# Designing a nanobody against ZapA

Our target is cell division protein ZapA from Nitrososphaerota: MVTQSITVNGRNYTIILSEQTTMLVTRLRRLYNASYGDVESFDEISGAISSTINELRKHSINPEPREDDLDGVIQALLKLFEKKDANKS

Our starting binder is this nanobody, numbered sequentially along its chain: QVQLQESGGGLVQPGGSLRLSCAASGSKSRLLLTGWYRQTPGNQRELVATILGRFGAKYADSLKGRFTISRENAENTVYLQMNSLKPEDTAIYYCKYAIYDSSGRAVSYWGQGTQVTVSS

Predicted structure:
Amino acid sequence: MVTQSITVNGRNYTIILSEQTTMLVTRLRRLYNASYGDVESFDEISGAISSTINELRKHSINPEPREDDLDGVIQALLKLFEKKDANKS
Amino acid sequence: QVQLQESGGGLVQPGGSLRLSCAASGSKSRLLLTGWYRQTPGNQRELVATILGRFGAKYADSLKGRFTISRENAENTVYLQMNSLKPEDTAIYYCKYAIYDSSGRAVSYWGQGTQVTVSS
Repeated sequence: MVTQSITVNGRNYTIILSEQTTMLVTRLRRLYNASYGDVESFDEISGAISSTINELRKHSINPEPREDDLDGVIQALLKLFEKKDANKS
Repeated sequence: QVQLQESGGGLVQPGGSLRLSCAASGSKSRLLLTGWYRQTPGNQRELVATILGRFGAKYADSLKGRFTISRENAENTVYLQMNSLKPEDTAIYYCKYAIYDSSGRAVSYWGQGTQVTVSS
């Protein structure tokens, strides 16, 4: 099992670098980059983001993040996989 | 029981600035996504800007960096700074925001709107 440590607000979290984690982060990145041009898109995208974050909390991050660390942990995950994408040819 | 309080609208001359705010009260739930929309008579609401948690902001392309959305730390208040205002920016501005409920679902709310009028 491949893992990566991150530190958020002085607390350590272990990220499980599984295929499931890669899929969830990729989905989350697309949702963060989606257009919110109409009102219906706002609600749909908010729901999808919430669902994706809940899956990450349960399956990909150990221990489960504190509420005040969650945004920082997600930001670190997105940065981790951003570097991975930039290395593809 | 979340209530949204919008403020900061009003009348301003072209080239002027306004700062809108949208404060959420009555809940400790985390903000997930907040957007500002605007509407002119006879038209649909259009996106102005969104902010996602503490990550970052997105803007409608037509606004050319004149507007800045931001969030105050540790509070459920979101701001829209509007600079270099033009008569075309005259509209009712609505905030919309989504929060996590206790089950982890997103629930969204609209504000009542605040009028911005740009006129000489």

Every structure and binding outcome here is a computational prediction, and none comes from an assay.

## 1. L33Q/F55W/A106S

L33Q/F55W/A106S in the binder is expected to leave affinity about where it starts. In CDR1, Q33 gives up leucine's packing on target Y36, keeps F42 and hydrogen-bonds to S46. In CDR2, W55 retains target Q75 but loses Y32 and I74, while S106 in CDR3 adds a backbone hydrogen bond to target S50. Polar gains may offset lost packing. The starting design remains our reference, the best so far.

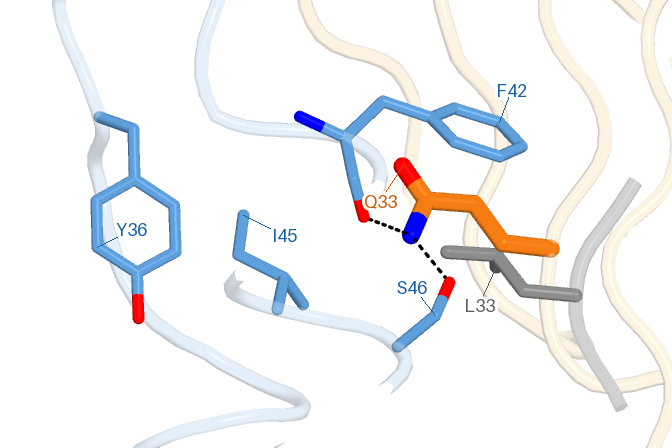
L33Q near target Y36, F42 and S46, with the old side chain gray, the new one orange and target residues blue. Only one of the repeated predictions is pictured each time, with dashes for its possible hydrogen bonds; the text follows the consensus of the predictions, so the two can differ.

## 2. R30N/F55H

The R30N/F55H variant roughly keeps its predicted affinity. R30, in CDR1, forms a salt bridge with target E67 but sits near the like-charged R57. Asparagine replaces both attraction and repulsion with a hydrogen bond to E67. H55 has no lasting contact, which suggests the original phenylalanine is dispensable. We keep the reference.

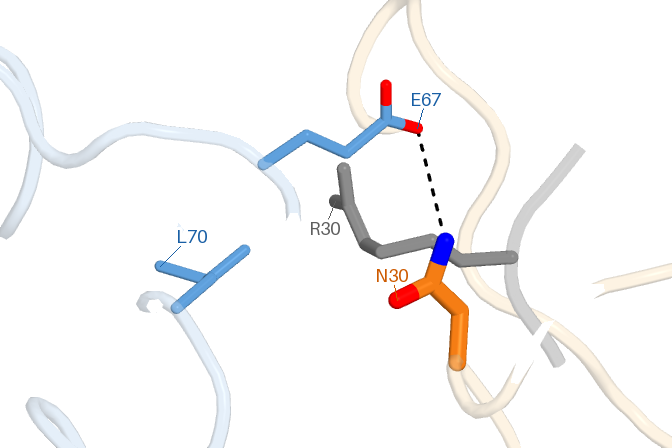
R30N with target E67 and L70.

## 3. L33D/G35D/F55Y

After L33D/G35D/F55Y, we predict a large loss in affinity relative to the reference. No reliable pose emerges, so we reason from the old one. Binder L33 rests on target Y36 and F42, with binder G35 grazing F42, and burying carboxylates against those rings is probably costly. We cannot separate that from F55Y, and all three are dropped.

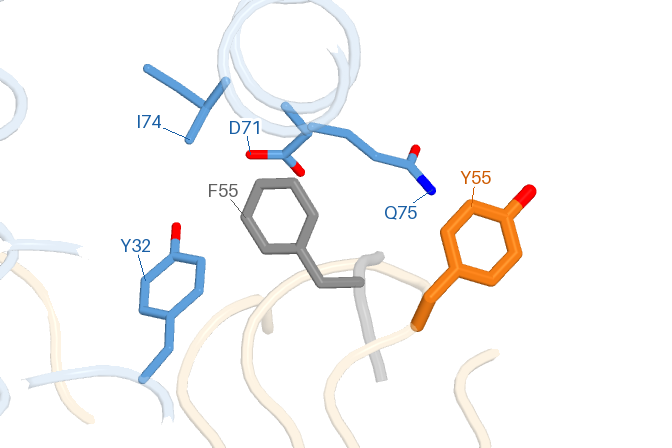
F55Y, with the variant laid onto the earlier pose, beside target Y32, D71, I74 and Q75.

## 4. T50Y/G53F/S108Y

Binding-wise, the T50Y/G53F/S108Y variant is predicted to be essentially unchanged. In CDR2, Y50 exchanges packing on target Y36 for F42 and bonds to the A34 backbone, while F53 leans on target D71. In CDR3, Y108 spreads over target F42, D43 and S46. The rings fit, but binder L33 and Y37 lose their contacts with target Y36, perhaps cancelling the benefit. The reference stands.

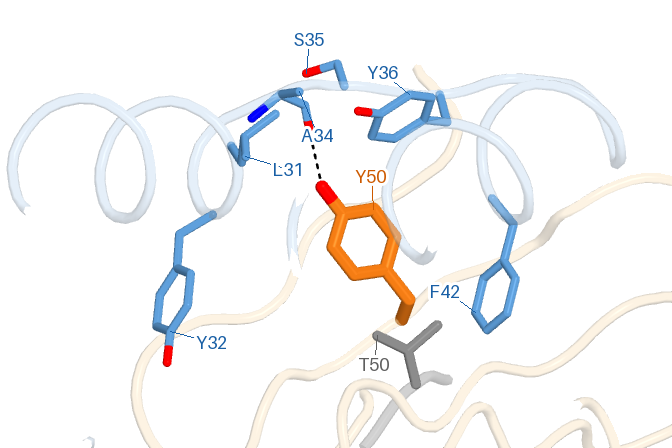
T50Y among target Y32, A34, Y36 and F42.

## 5. R30S/R54S/A106S

R30S/R54S/A106S in the binder is expected to leave affinity largely intact. S30 forfeits the salt bridge to target E67 and escapes R57. Binder position 54, in CDR2, only brushes the target before and after. S106 adds hydrogen bonds to target S46 and the G47 backbone. Neither arginine looks essential, but nothing is carried forward.

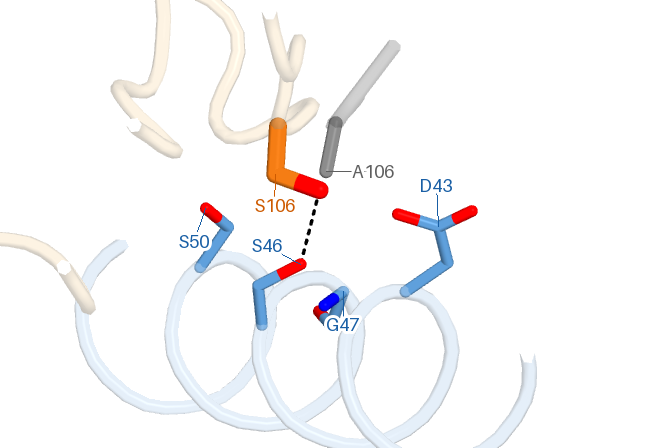
A106S beside target D43, S46, G47 and S50.

## 6. L52I/K96Q/A106S

The L52I/K96Q/A106S variant loses predicted affinity, and its pose is uncertain. In the reference, CDR2's L52 packs on target Y32 and I49, while CDR3's K96 lies on target F42 and pairs with D43. We have seen A106S tolerated in other combinations, so suspicion falls on the lost charge or isoleucine's different branching. We discard the variant.

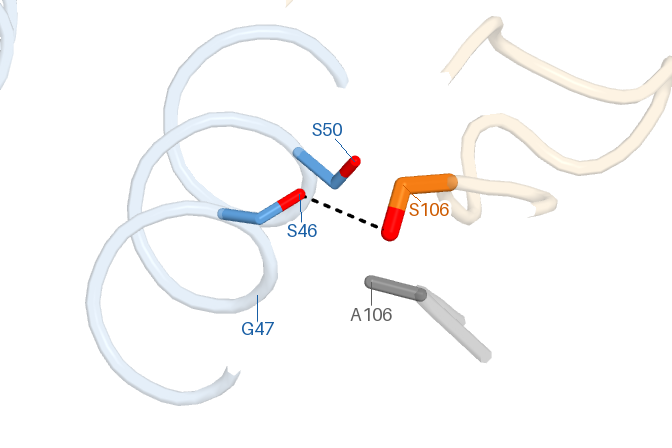
A106S with target S46, G47 and S50.

## 7. L33M/K96M

After L33M/K96M, the binder is predicted to show a loss in affinity against the reference. Again we have no trustworthy pose. Methionine could mimic lysine's hydrocarbon stretch along target F42, but it cannot form the salt bridge with D43. That is a plausible cause, although L33M may also disturb packing on the target's aromatic rings. Neither mutation stays.

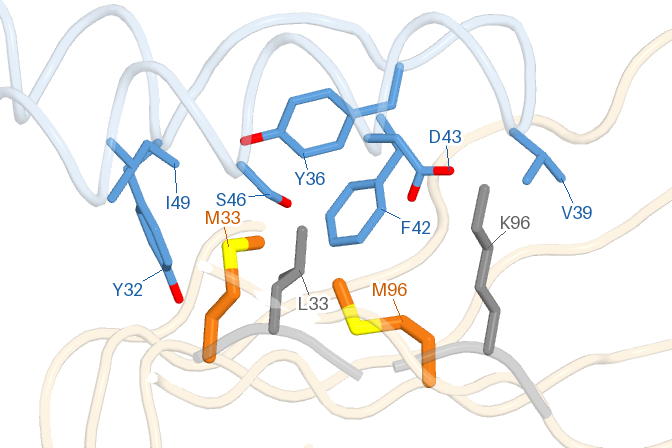
L33M and K96M near target Y36, F42 and D43.

## 8. Y97F/Y100K

In predicted binding, the Y97F/Y100K variant is about level with the reference. Both mutations are in CDR3, where position 97 only skims target F42 with either ring. K100 trades tyrosine's packing on target S50 for a hydrogen bond to N54, at the price of approaching the positive R57. The exchange seems to be even, and the reference holds.

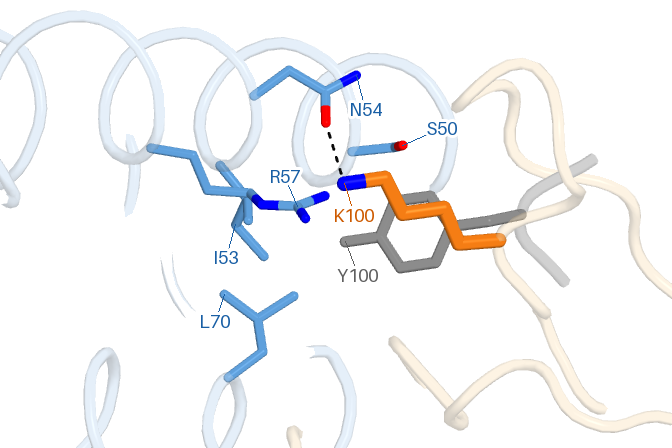
Y100K with target S50, N54 and R57.

## 9. F55W/G104L

F55W/G104L in the binder is expected to make little difference to affinity. W55 packs on target Y32, D71 and Q75, letting go of I74. In CDR3, L104 keeps glycine's backbone hydrogen bond to target S50, loses the one to N54 and leans on R57. Extra bulk apparently just rearranges contacts, so we stay with the reference.

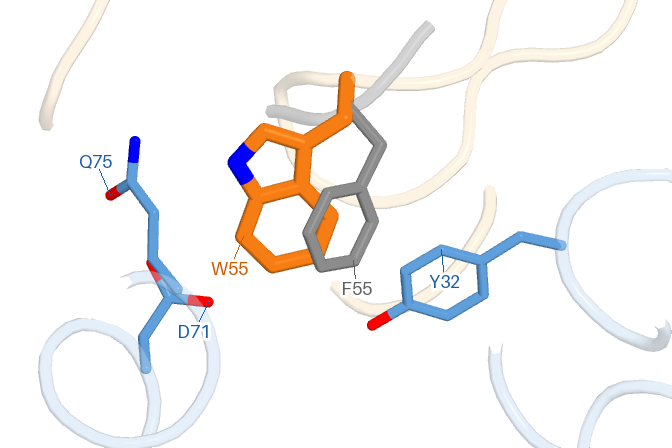
F55W, with the old binder laid onto the new pose, beside target Y32, D71 and Q75.

## 10. Y100F/D101L/R105G

The Y100F/D101L/R105G variant gains predicted affinity. Where Y100 packs on target S50, F100 covers S46, I49, S50 and I53 along one helix. Losing the hydroxyl plausibly suits those isoleucines. G105 forms a backbone hydrogen bond to target S50, which arginine only grazed, and L101 makes glancing contact where aspartate made none that lasted. We cannot divide the credit among these CDR3 mutations, and together they become the reference.

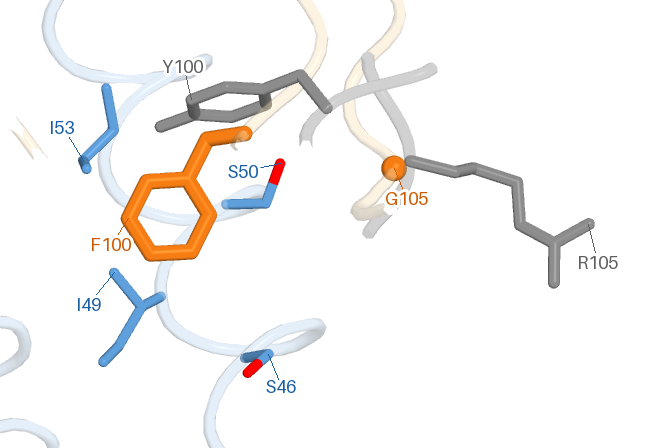
Y100F and R105G against target S46, I49, S50 and I53.

## 11. R30S/S102R/S108T

After R30S/S102R/S108T, we predict a gain in affinity over the new reference. S102 is only loosely in touch with the target, whereas R102 reaches from CDR3 to form salt bridges with target E64 and E67, apparently outweighing the nearby R57. S30 replaces arginine's packing on target D71 with hydrogen bonds to the backbone of E67, L70 and D71. T108 engages target F42 and D43 more closely than serine. All three go forward.

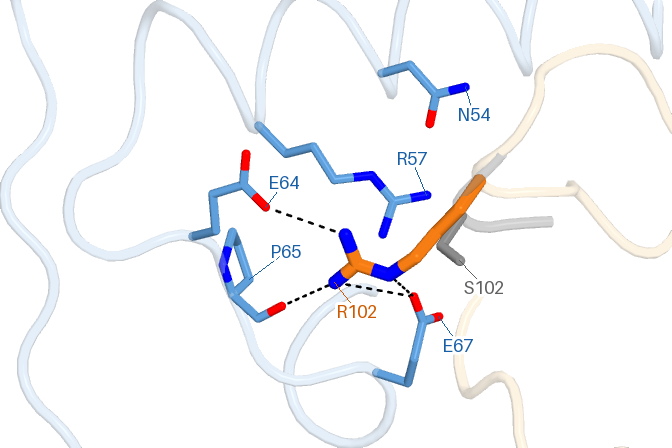
S102R among target N54, R57, E64 and E67.

## 12. L31I/F100W/G105Y

Binding-wise, the L31I/F100W/G105Y variant is predicted to be impaired. CDR1's L31 nestles against target I53, L70 and D71, but isoleucine only brushes D71. W100 reaches target R57 and L70 while abandoning S46 and I49, and Y105 preserves the backbone bond to target S50. Shape may matter more than hydrophobic bulk here. We keep the reference.

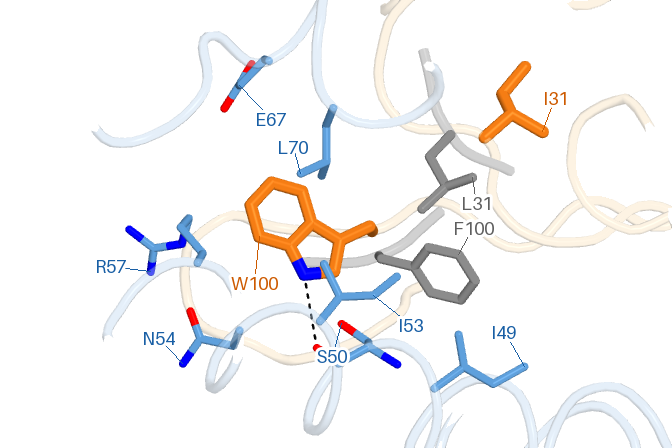
F100W and L31I near target I49, I53, R57 and L70.

## 13. T34I/R54S/G56E

T34I/R54S/G56E in the binder is expected to raise affinity. R54 by now forms a salt bridge with target D71, and serine substitutes side-chain and backbone hydrogen bonds to it. In the same loop, E56 packs on target Y32 and makes a backbone bond where glycine scarcely touches. I34, like threonine, only grazes target F42. A closer-seated CDR2 may explain the gain, and this becomes our reference.

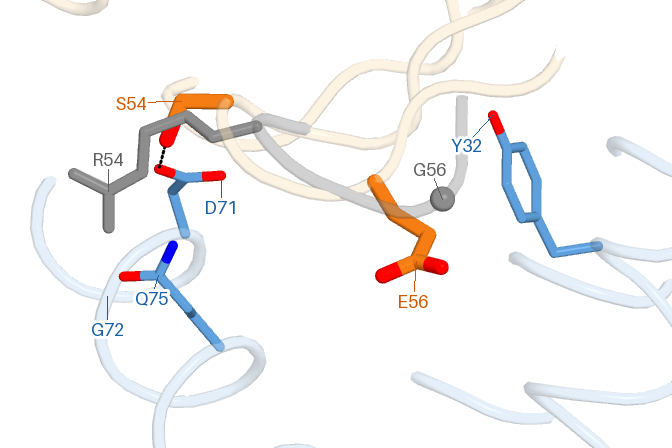
R54S and G56E with target Y32, D71 and Q75.

## 14. S54V/S103T/G104R

The S54V/S103T/G104R variant loses a great deal of predicted affinity. V54 has no hydroxyl to offer target D71, loses serine's hydrogen bonds there and rests on Q75 instead. Neither T103 nor R104 holds a contact, and binder S30 loses bonds to the target backbone. Weaker anchoring around target D71 is one possible cause, though the CDR3 mutations may contribute. We drop all three.

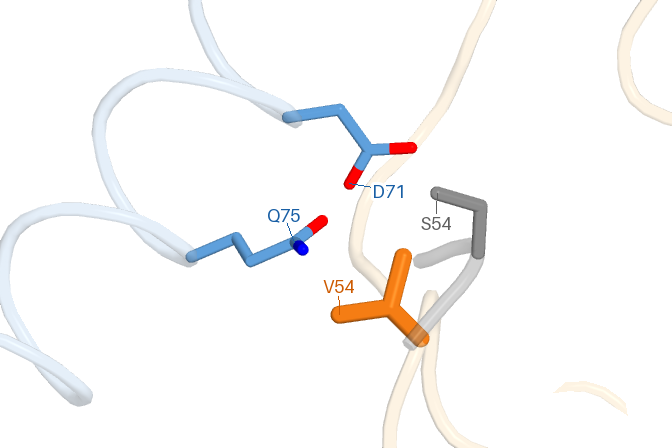
S54V beside target D71 and Q75.

## 15. G53R/Y97H/R102L

After G53R/Y97H/R102L, the binder is predicted to fall far below the reference in affinity. R53 gains a salt bridge with target D71, while H97 remains peripheral. L102 still packs on target R57 but surrenders arginine's salt bridge with E67, and binder S30 loses backbone bonds nearby. Evidently the new ion pair is not enough to compensate, and the reference stays.

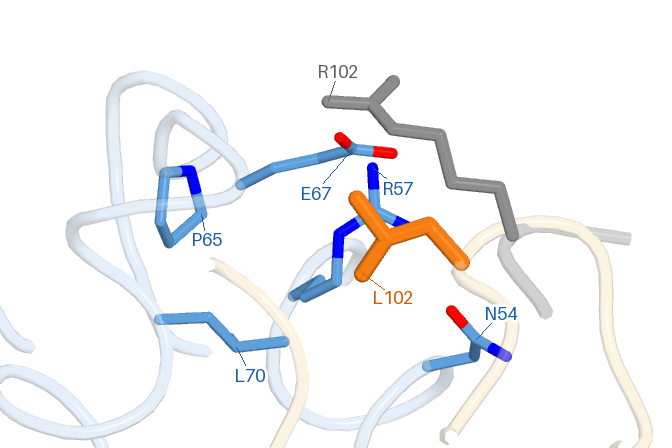
R102L near target N54, R57 and E67.

## 16. K28V/F55L

Binding-wise, the K28V/F55L variant is predicted to be improved. L55 keeps phenylalanine's packing on target Q75 and L78 and trades D71 and I74 for Y32. Binder L52 and S54 gain backbone hydrogen bonds to target Y32 and Q75, respectively, so the smaller side chain may let CDR2 settle. CDR1 position 28 has no persistent contact either way, so contacts cannot explain any part it plays. We adopt both.

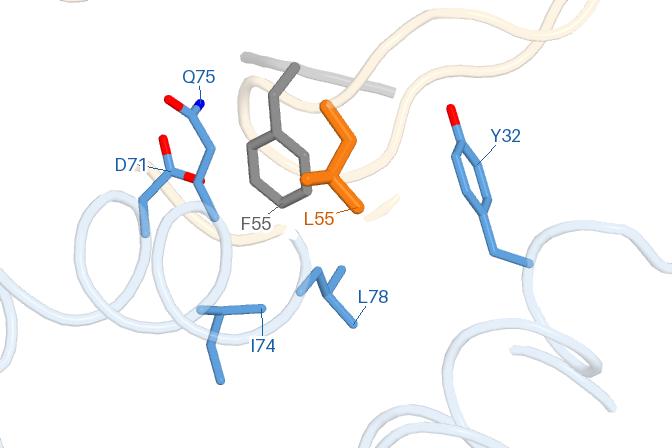
F55L among target Y32, D71, I74, Q75 and L78.

## 17. G35T/K96S

G35T/K96S in the binder is expected to lower affinity. T35 packs on target F42, but S96 is too short to keep lysine's contact with that ring or to reach D43. Binder L33 and Y37 also lose target Y36. Every replacement of K96 accompanies a predicted loss, which implicates the lysine, although we never change it alone. The reference is retained.

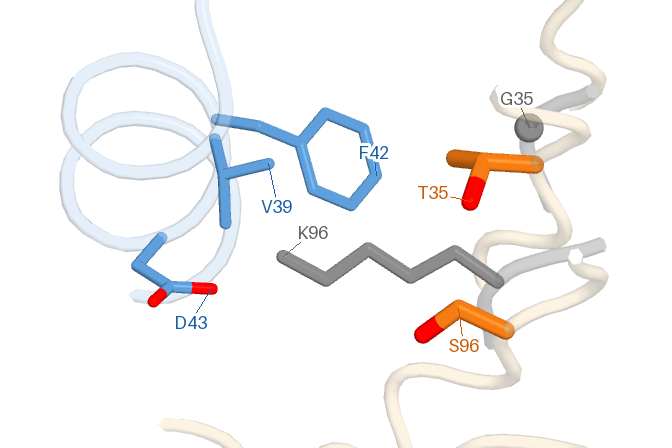
K96S and G35T with target V39, F42 and D43.

## What the target wants

Our best design is variant 16, which accumulates the mutations of variants 10, 11, 13 and 16. It has a confidently modelled interface and is predicted to bind far better than the start.

Here is its sequence: QVQLQESGGGLVQPGGSLRLSCAASGSVSSLLLIGWYRQTPGNQRELVATILGSLEAKYADSLKGRFTISRENAENTVYLQMNSLKPEDTAIYYCKYAIFLRSGGAVTYWGQGTQVTVSS

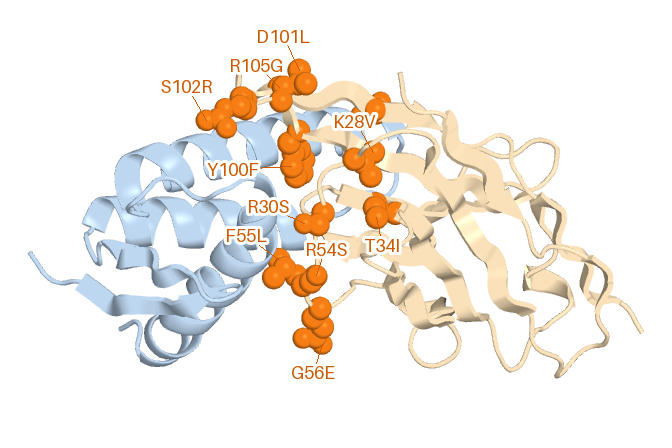
The whole final complex, target pale blue and binder pale orange, with side chains that differ from the start as orange spheres.

The predictions favor a hydrophobic centre of well-fitted side chains. Binder L33 and L52, with framework Y37 and L47, cover the patch formed by target Y32, Y36, F42 and I49. F100 lies along the helix bearing target I49 and I53, L31 meets target I53 and L70, and a modest leucine at binder position 55 suits target Y32, Q75 and L78.

Around that centre, they favor long positive side chains facing acids: binder K96 at target D43, and binder R102 near target E64 and E67. A small hydrogen-bonding serine suits binder position 54 opposite target D71, while the CDR3 backbone bonds to target S50 and N54.

With the caution that mutations always come in groups, the predictions argue against acids at binder positions 33 and 35, removing the charge at 96 or 102, valine at 54, and reshaping the fit at 31 and 100 with isoleucine and tryptophan. Extra bulk and extra contacts are no guarantee of better predicted binding.